# Designing a nanobody against a Bacillus cereus group-specific protein

A binder for this site has to cover hydrophobic side chains while satisfying the backbone groups and charged residues around them, on a surface where a helix, strands and loops meet. The target is a group-specific protein from the Bacillus cereus group, or possibly one domain of it. All structures and outcomes here were computed, and none was tested in the laboratory.

Target sequence: MEIEALIVQPKEDVLICNLPCTLEVFEGVLGGNVSLMDLPYGYVLICKENKGKQINKVILKRNIEDTFIVVKKDGETGSVMGVKEEKDLLVDIFSKEHIVEEDFDVLVNVLC

Starting nanobody (VHH): EVQLVESGGGLVQAGGSLRLSCVASGITISDSLLAWYRQPPGNERDWVATIYEDFTIYADSVKGRFTVSRDNAKNTLYLQMNSLEPEDTATYYCWDGTANIWGQGTLVTVSS

Predicted complex (target, then binder):
């Protein structure tokens, strides 16, 4: 089953892509084992488990290296799911070099 | 029978170019998540590049030198490798992440 996800590459525009929602696909896109980082409002950042060479963004006071994927997690099941109508707001958020918790507050008016 | 078959590998001098092909049979690669990996002698398999819909992602070590592309009419994935260096020596594999299948590999040897 495919989901819409953000692909955030260093020094590139943020992209929205349809991806099969499987570990193998996330590992294939990122080129290695992955780890997850929880974000505000149920979003999840998927990145390579081990260090990249290039800092991409600073998110919630953490250096995130190399390409990462942004998806949403279902609060009931914990399953990964796609982003929806708020995707353009997410693109704006992840176009910044430094992202703090307050940057996610623009989503409140859309998610309610 | 479903398979991916790589070809185009060989011996080339540093600074040279090669184009690898990966022909799929038994499946259709249009709209597939496709990638190239490589395995240097005595090492683990490393990600090289991914292509999906409108985006391509490259490992830092090959960015600017390698180009991934596909021809859906020929059901073939390509890797154009330019400015080859001895560290590019490896067996190159194609991967279809949607079907989760691997090719058998093609050896590229870059001499100084």
């Amino acid at each position: 089953m495919e989901i819409e996800a953000l692909i955030v590459q260093p020094k590139e525009d943020v992209l929205i892509c349809n991806l099969p929602c499987t570990l193998e696909v996330f590992e294939g896109v990122l080129g290695g084992n992955v780890s997850l980082m929880d974000l505000p409002y149920g979003y999840v950042l998927i990145c390579k488990e081990n260090k990249g060479k290039q800092i991409n963004k600073v998110i919630l006071k953490r250096n995130i290296e190399d390409t990462f994927i942004v998806v949403k997690k279902d609060g009931e099941t914990g399953s990964v799911m796609g982003v929806k109508e708020e995707k353009d707001l997410l693109v704006d958020i992840f176009s910044k070099e430094h992202i703090v918790e307050e940057d996610f507050d623009v989503l409140v008016n859309v998610l309610c | 029978e479903v398979q991916l078959v790589e070809s185009g590998g060989g011996l080339v001098q540093a600074g040279g170019s090669l184009r690898l092909s990966c022909v799929a049979s038994g499946i259709t690669i249009s709209d597939s998540l496709l990638a190239w990996y490589r395995q240097p002698p005595g090492n683990e398999r490393d990600w090289v590049a991914t292509i999906y819909e409108d985006f391509t992602i490259y490992a830092d070590s090959v960015k600017g030198r390698f180009t991934v592309s596909r021809d859906n009419a020929k059901n073939t994935l390509y890797l154009q490798m330019n400015s080859l260096e001895p560290e590019d020596t490896a067996t190159y594999y194609c991967w279809d992440g949607t079907a989760n299948i691997w090719g058998q590999g093609t050896l590229v040897t870059v001499s100084s």

Residues are numbered sequentially along each chain, not by an antibody scheme. The starting design could not be placed reliably on the target. Each round was built on, and compared with, the best design so far.

## 1. T50K + N100R

Positive side chains replaced the binder's T50 in CDR2 and N100 in CDR3, neither of which had defined contacts. The variant ranked lower and was dropped. It still lacked a reliable pose, so no contact could explain the decline.

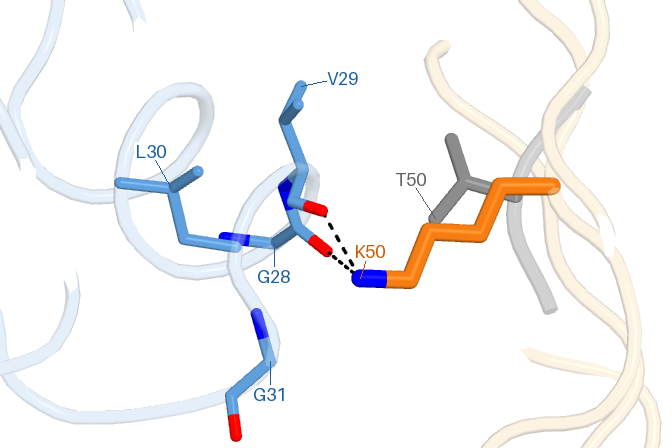
T50K beside target G28, V29, L30 and G31, with the old side chain gray, the new one orange and target residues blue. These views use one predicted model apiece and draw its polar contacts as dashes; only those that persist from model to model count as bonds in the text.

## 2. D54E

The binder's D54 in CDR2, with no established partner, was lengthened by one methylene. The ranking stayed about level. The placement remained uncertain, and the starting design was retained.

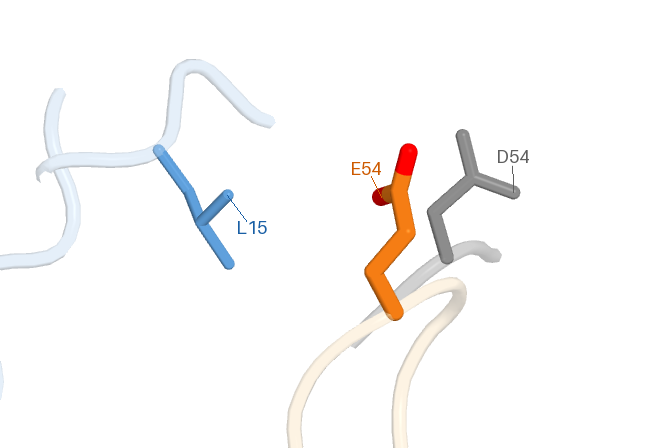
D54E with target L15.

## 3. T50M

The binder's T50, still without known contacts, became a longer, nonpolar methionine. This was predicted to impair binding. No dependable pose emerged to show why, and threonine stayed.

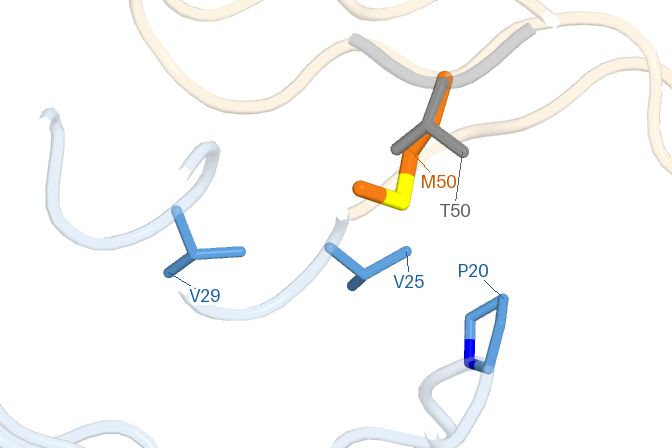
T50M with target P20, V25 and V29, the old binder superposed on the new pose.

## 4. Y52H

Histidine replaced the binder's Y52 in CDR2, which had no assigned contacts. The design ranked higher and became the best so far. It now had a defined pose, with H52 lying against target C17 and hydrogen bonding to the backbone of target N18. The smaller ring probably brought a polar nitrogen within reach of that strand.

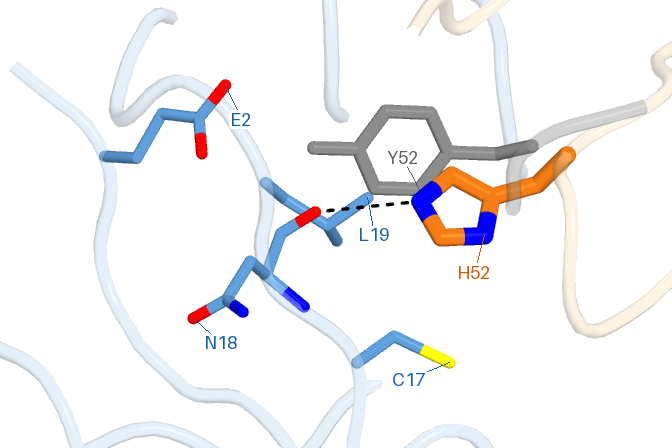
Y52H with target E2, C17, N18 and L19.

## 5. G97Q

The binder's G97 in CDR3, which only grazed target P20 and V25, became glutamine. The variant ranked far lower and was discarded. The pose was no longer reliable, suggesting that the loop lacked room for a side chain or needed glycine's backbone freedom.

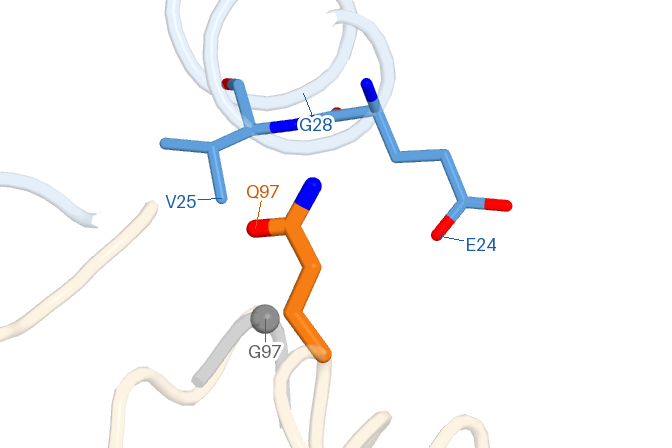
G97Q with target E24, V25 and G28.

## 6. D54E + T98N

The binder's D54 had rested on target C17, while T98 in CDR3 brushed target E2 and P20. Together the changes were predicted to improve binding, and both were carried forward.

E54 still met target C17, and N98 hydrogen bonded to target E2 and packed against P20. Elsewhere, the binder's T50 gained packing with target G28, while its D60 left target K53. An amide is a good donor to a carboxylate, but the credit could not be divided: D54E had been tried alone only before a pose existed.

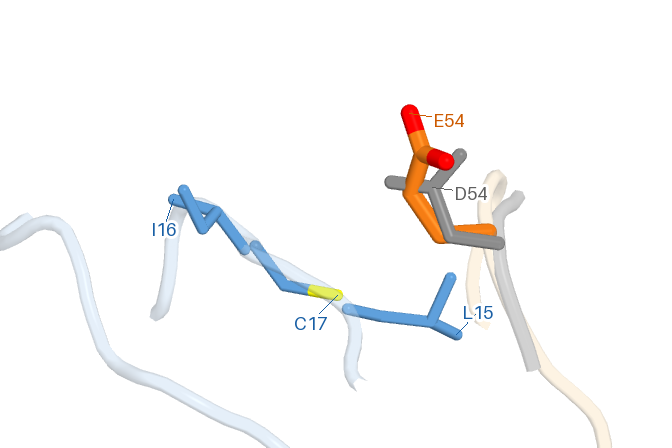
D54E with target L15, I16 and C17.

## 7. F55Y + N100S

The binder's F55 in CDR2 had covered target I7, C17 and V29, and N100 had only skimmed target E24. With tyrosine and serine in their places, the design ranked much lower, lost its defined pose and was set aside. A hydroxyl may have been costly in that nonpolar patch, though either change could have been responsible.

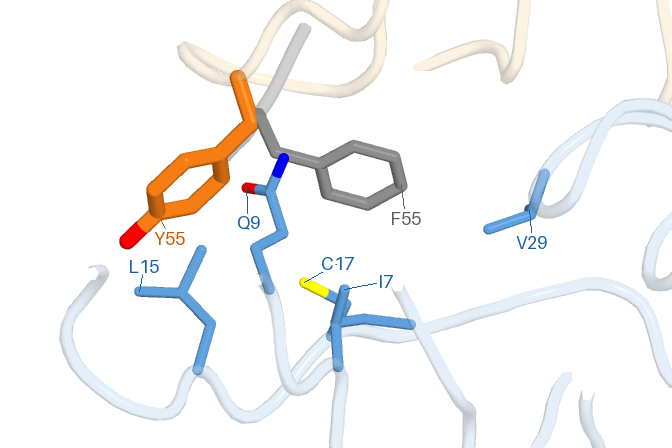
F55Y, superposed on the earlier pose, with target I7, Q9, L15, C17 and V29.

## 8. F55V

Valine replaced the binder's phenyl ring over target I7, C17 and V29. Predicted binding was severely impaired, so F55 stayed. No reliable placement remained. Although hydrophobic, valine was probably too short to span the patch.

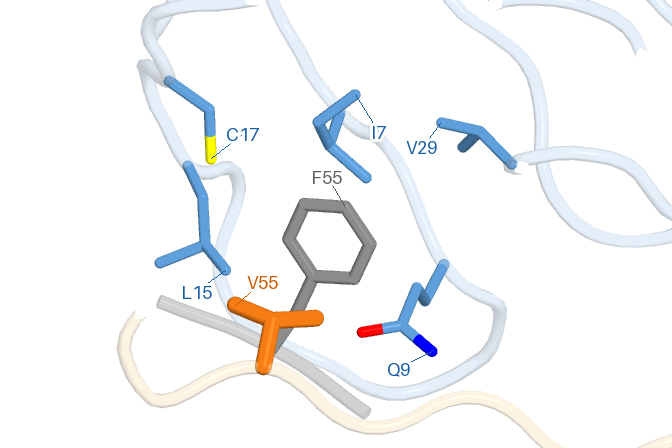
F55V, superposed on the earlier pose, with target I7, Q9, L15, C17 and V29.

## 9. G97S

The binder's G97, in light contact with target P20 and V25, became serine. The variant ranked lower and was not kept.

S97 found no stable partner. The binder also lost the packing of L33 on target V25, the packing of W95 on target E24, and the hydrogen bond from W47 to the target's G28 backbone. Even a small side chain seemed to disturb the fit along the helix, consistent with glutamine's larger effect.

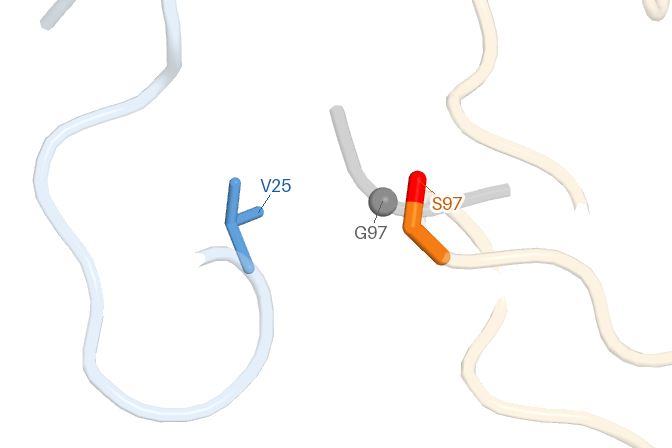
G97S with target V25.

## 10. T50Y + N100Q

The binder's T50 had packed against target G28 and hydrogen bonded to its backbone, while N100 lay at the fringe of target E24. Enlarging both was predicted to impair binding sharply. The pose became uncertain, and the pair was rejected. Tyrosine may have crowded the close approach that the target's glycine allowed, but its effect was not isolated.

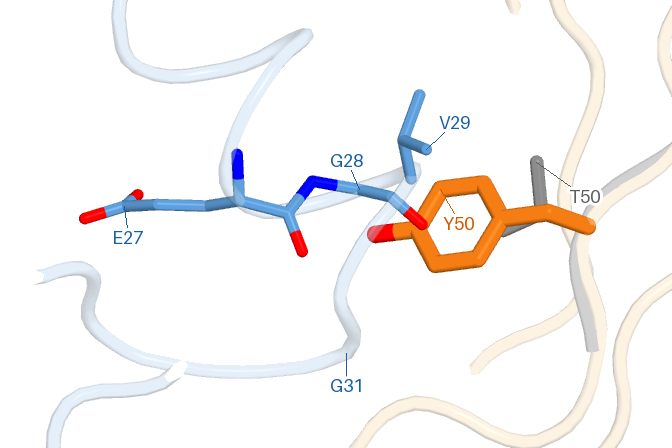
T50Y, superposed on the earlier pose, with target E27, G28, V29 and G31.

## 11. L33F + I57M

The binder's L33 in CDR1 had sat on target V25 and V29, and I57 in CDR2 on target Q9, V29 and T67. This pair ranked far lower and was dropped. No trustworthy pose survived. Both replacements were hydrophobic, which pointed to shape as the difficulty at one or both positions.

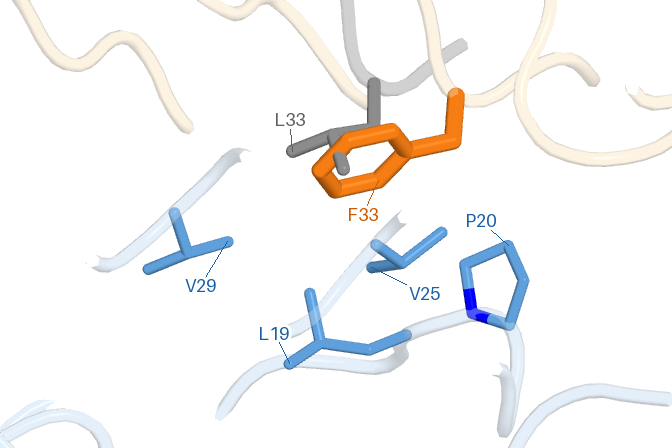
L33F with target L19, P20, V25 and V29.

## 12. L33D + T50S

Aspartate replaced the binder's L33, which touched target V25 and V29, and serine removed a methyl from T50, the partner of target G28. The result ranked much lower, had no reliable pose and was discarded. A charge facing two valines was a plausible cause, although the lost methyl could also have mattered.

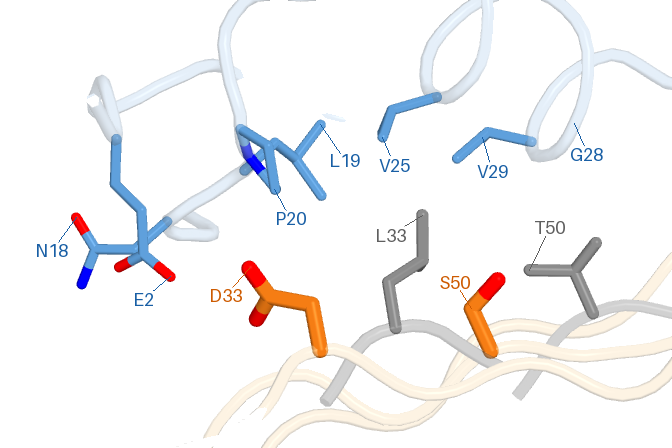
L33D + T50S with target E2, N18, L19, P20, V25, G28 and V29.

## 13. L33E

Glutamate alone replaced the binder's L33 against target V25 and V29. It was predicted to impair binding greatly, and leucine was retained. The binder could no longer be placed with confidence, probably because a carboxylate would give up water there without gaining a polar partner.

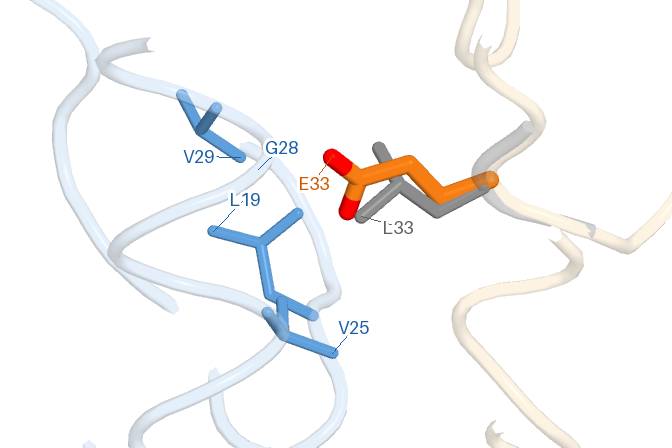
L33E, superposed on the earlier pose, with target L19, V25, G28 and V29.

## 14. L33F + I57V

The binder's L33, on target V25 and V29, was enlarged, while I57, on target Q9, V29 and T67, was shortened. The design ranked far lower and was not adopted. Its pose was undefined, as in round 11. The shared phenylalanine was a natural suspect, but it had not been tested alone.

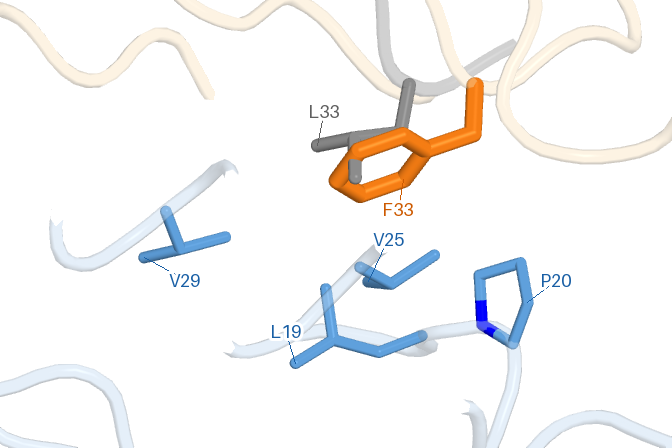
L33F with target L19, P20, V25 and V29.

## 15. E54I + N98E

The binder's E54 had packed on target C17, and N98 had hydrogen bonded to target E2 while touching P20. The ranking was essentially unchanged, so the best design so far stood.

I54 kept the contact with target C17. E98 still touched target P20, but traded the hydrogen bond for a like charge near target E2. The binder's H52 gained target L19, and its W95 lost target V25. Gains and losses may have cancelled.

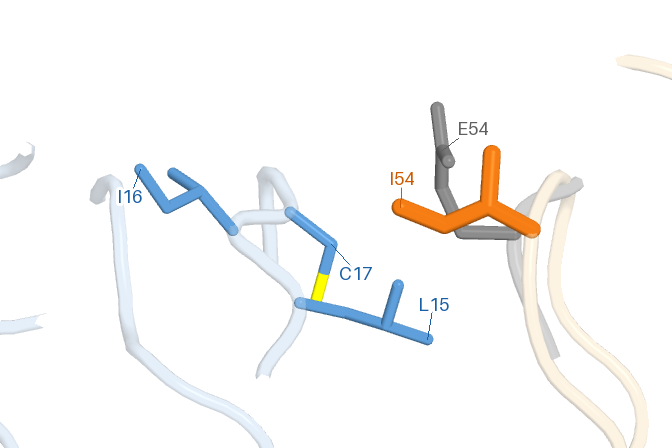
E54I with target L15, I16 and C17.

## 16. I57N

The binder's I57, packed against target Q9, V29 and T67, became a polar asparagine. This design ranked far higher and took over as the best so far.

N57 hydrogen bonded to the backbone of target V29. The binder's E54 moved from target C17 to L15, its F55 gained target Q9, and its L33 loosened to a light touch on target V25 and V29. The amide probably satisfied a backbone group that isoleucine could not, letting CDR2 settle differently.

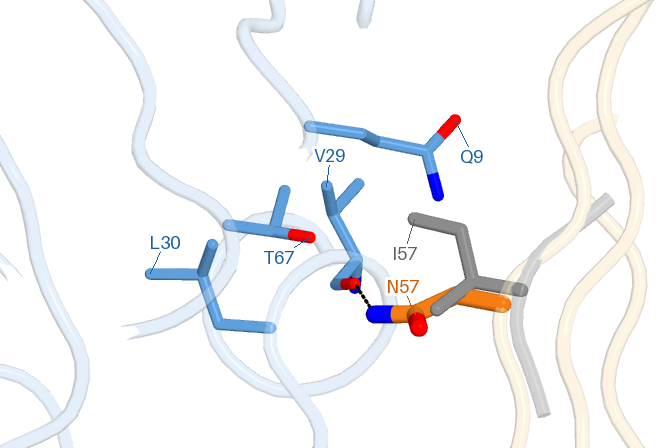
I57N with target Q9, V29, L30 and T67.

## 17. N98E

The binder's N98, bonded to target E2 and resting on P20, became glutamate, this time alone. The change was predicted to impair binding and was not retained. E98 lost both contacts and sat close to the negative charge of target E2, making repulsion a likely contributor. In round 15, E54I or the different background may have masked this cost.

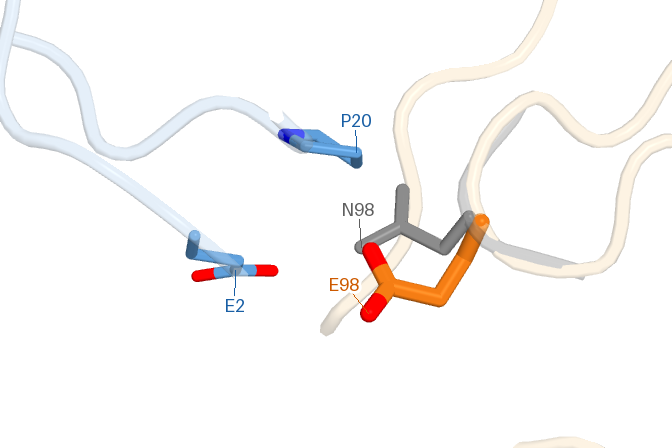
N98E with target E2 and P20.

## 18. F55W + N57Y

The binder's F55 had covered target I7, Q9, L15 and V29, and N57 had bonded to the target's V29 backbone. With larger aromatics at both positions, the variant ranked much lower and was dropped. Its placement was unreliable. Crowding, removal of the amide, or both could have been the cause.

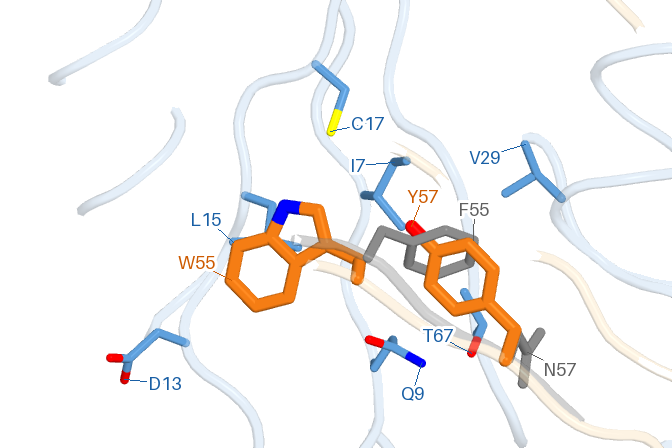
F55W + N57Y, superposed on the earlier pose, with target I7, Q9, D13, L15, C17, V29 and T67.

## 19. L33F + N57R

The binder's L33 had only brushed target L19, V25 and V29, while N57 held the target's V29 backbone. The pair ranked far lower and was rejected.

F33 packed on target L19, P20, V25, G28 and V29. R57 lay against target L30 and T67, hydrogen bonded to T67 and the L30 backbone, and formed a salt bridge with target D66, though near the like charge of target K48. Meanwhile, the binder's T50, H52 and E54 lost their packing on target G28, C17 and L15, respectively. The bulkier residues apparently made their contacts at the expense of the existing CDR2 fit.

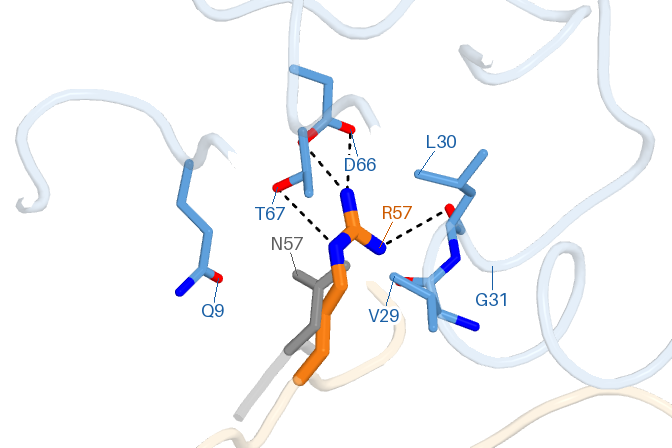
N57R with target Q9, V29, L30, G31, D66 and T67.

## What this target wants from a binder

The best design overall came from round 16 and carried Y52H + D54E + I57N + T98N. It ranked far higher than the start and had a confidently predicted interface.

Final sequence: EVQLVESGGGLVQAGGSLRLSCVASGITISDSLLAWYRQPPGNERDWVATIHEEFTNYADSVKGRFTVSRDNAKNTLYLQMNSLEPEDTATYYCWDGNANIWGQGTLVTVSS

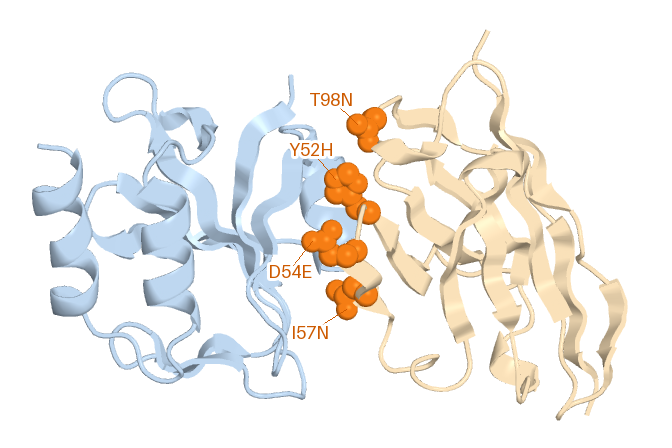
The final complex, with the target pale blue, the binder pale orange and side chains that differ from the start as orange spheres.

The predictions favored a hydrophobic anchor surrounded by compact polar residues. CDR2 carried most of the interface, with F55 covering target I7, Q9, L15 and V29. The binder's H52 bonded to the target backbone at N18, N57 at V29, and T50 and framework W47 at G28, while the binder's T56 backbone bonded to target Q9. In CDR3, W95 packed on target E24 and V25, and the neutral amide of N98 paired with target E2. Binder position 54, ending as glutamate against target L15, appeared more tolerant.

The predictions also favored keeping the binder's G97, L33, T50 and F55. They argued against a side chain at 97, an acid at 33 or 98, and shrinking 55 to valine. Bulkier residues at 33, 50 and 55 always ranked lower too, although most were tried only in pairs. Extra contacts did not help when they came with the loss of the close CDR2 fit.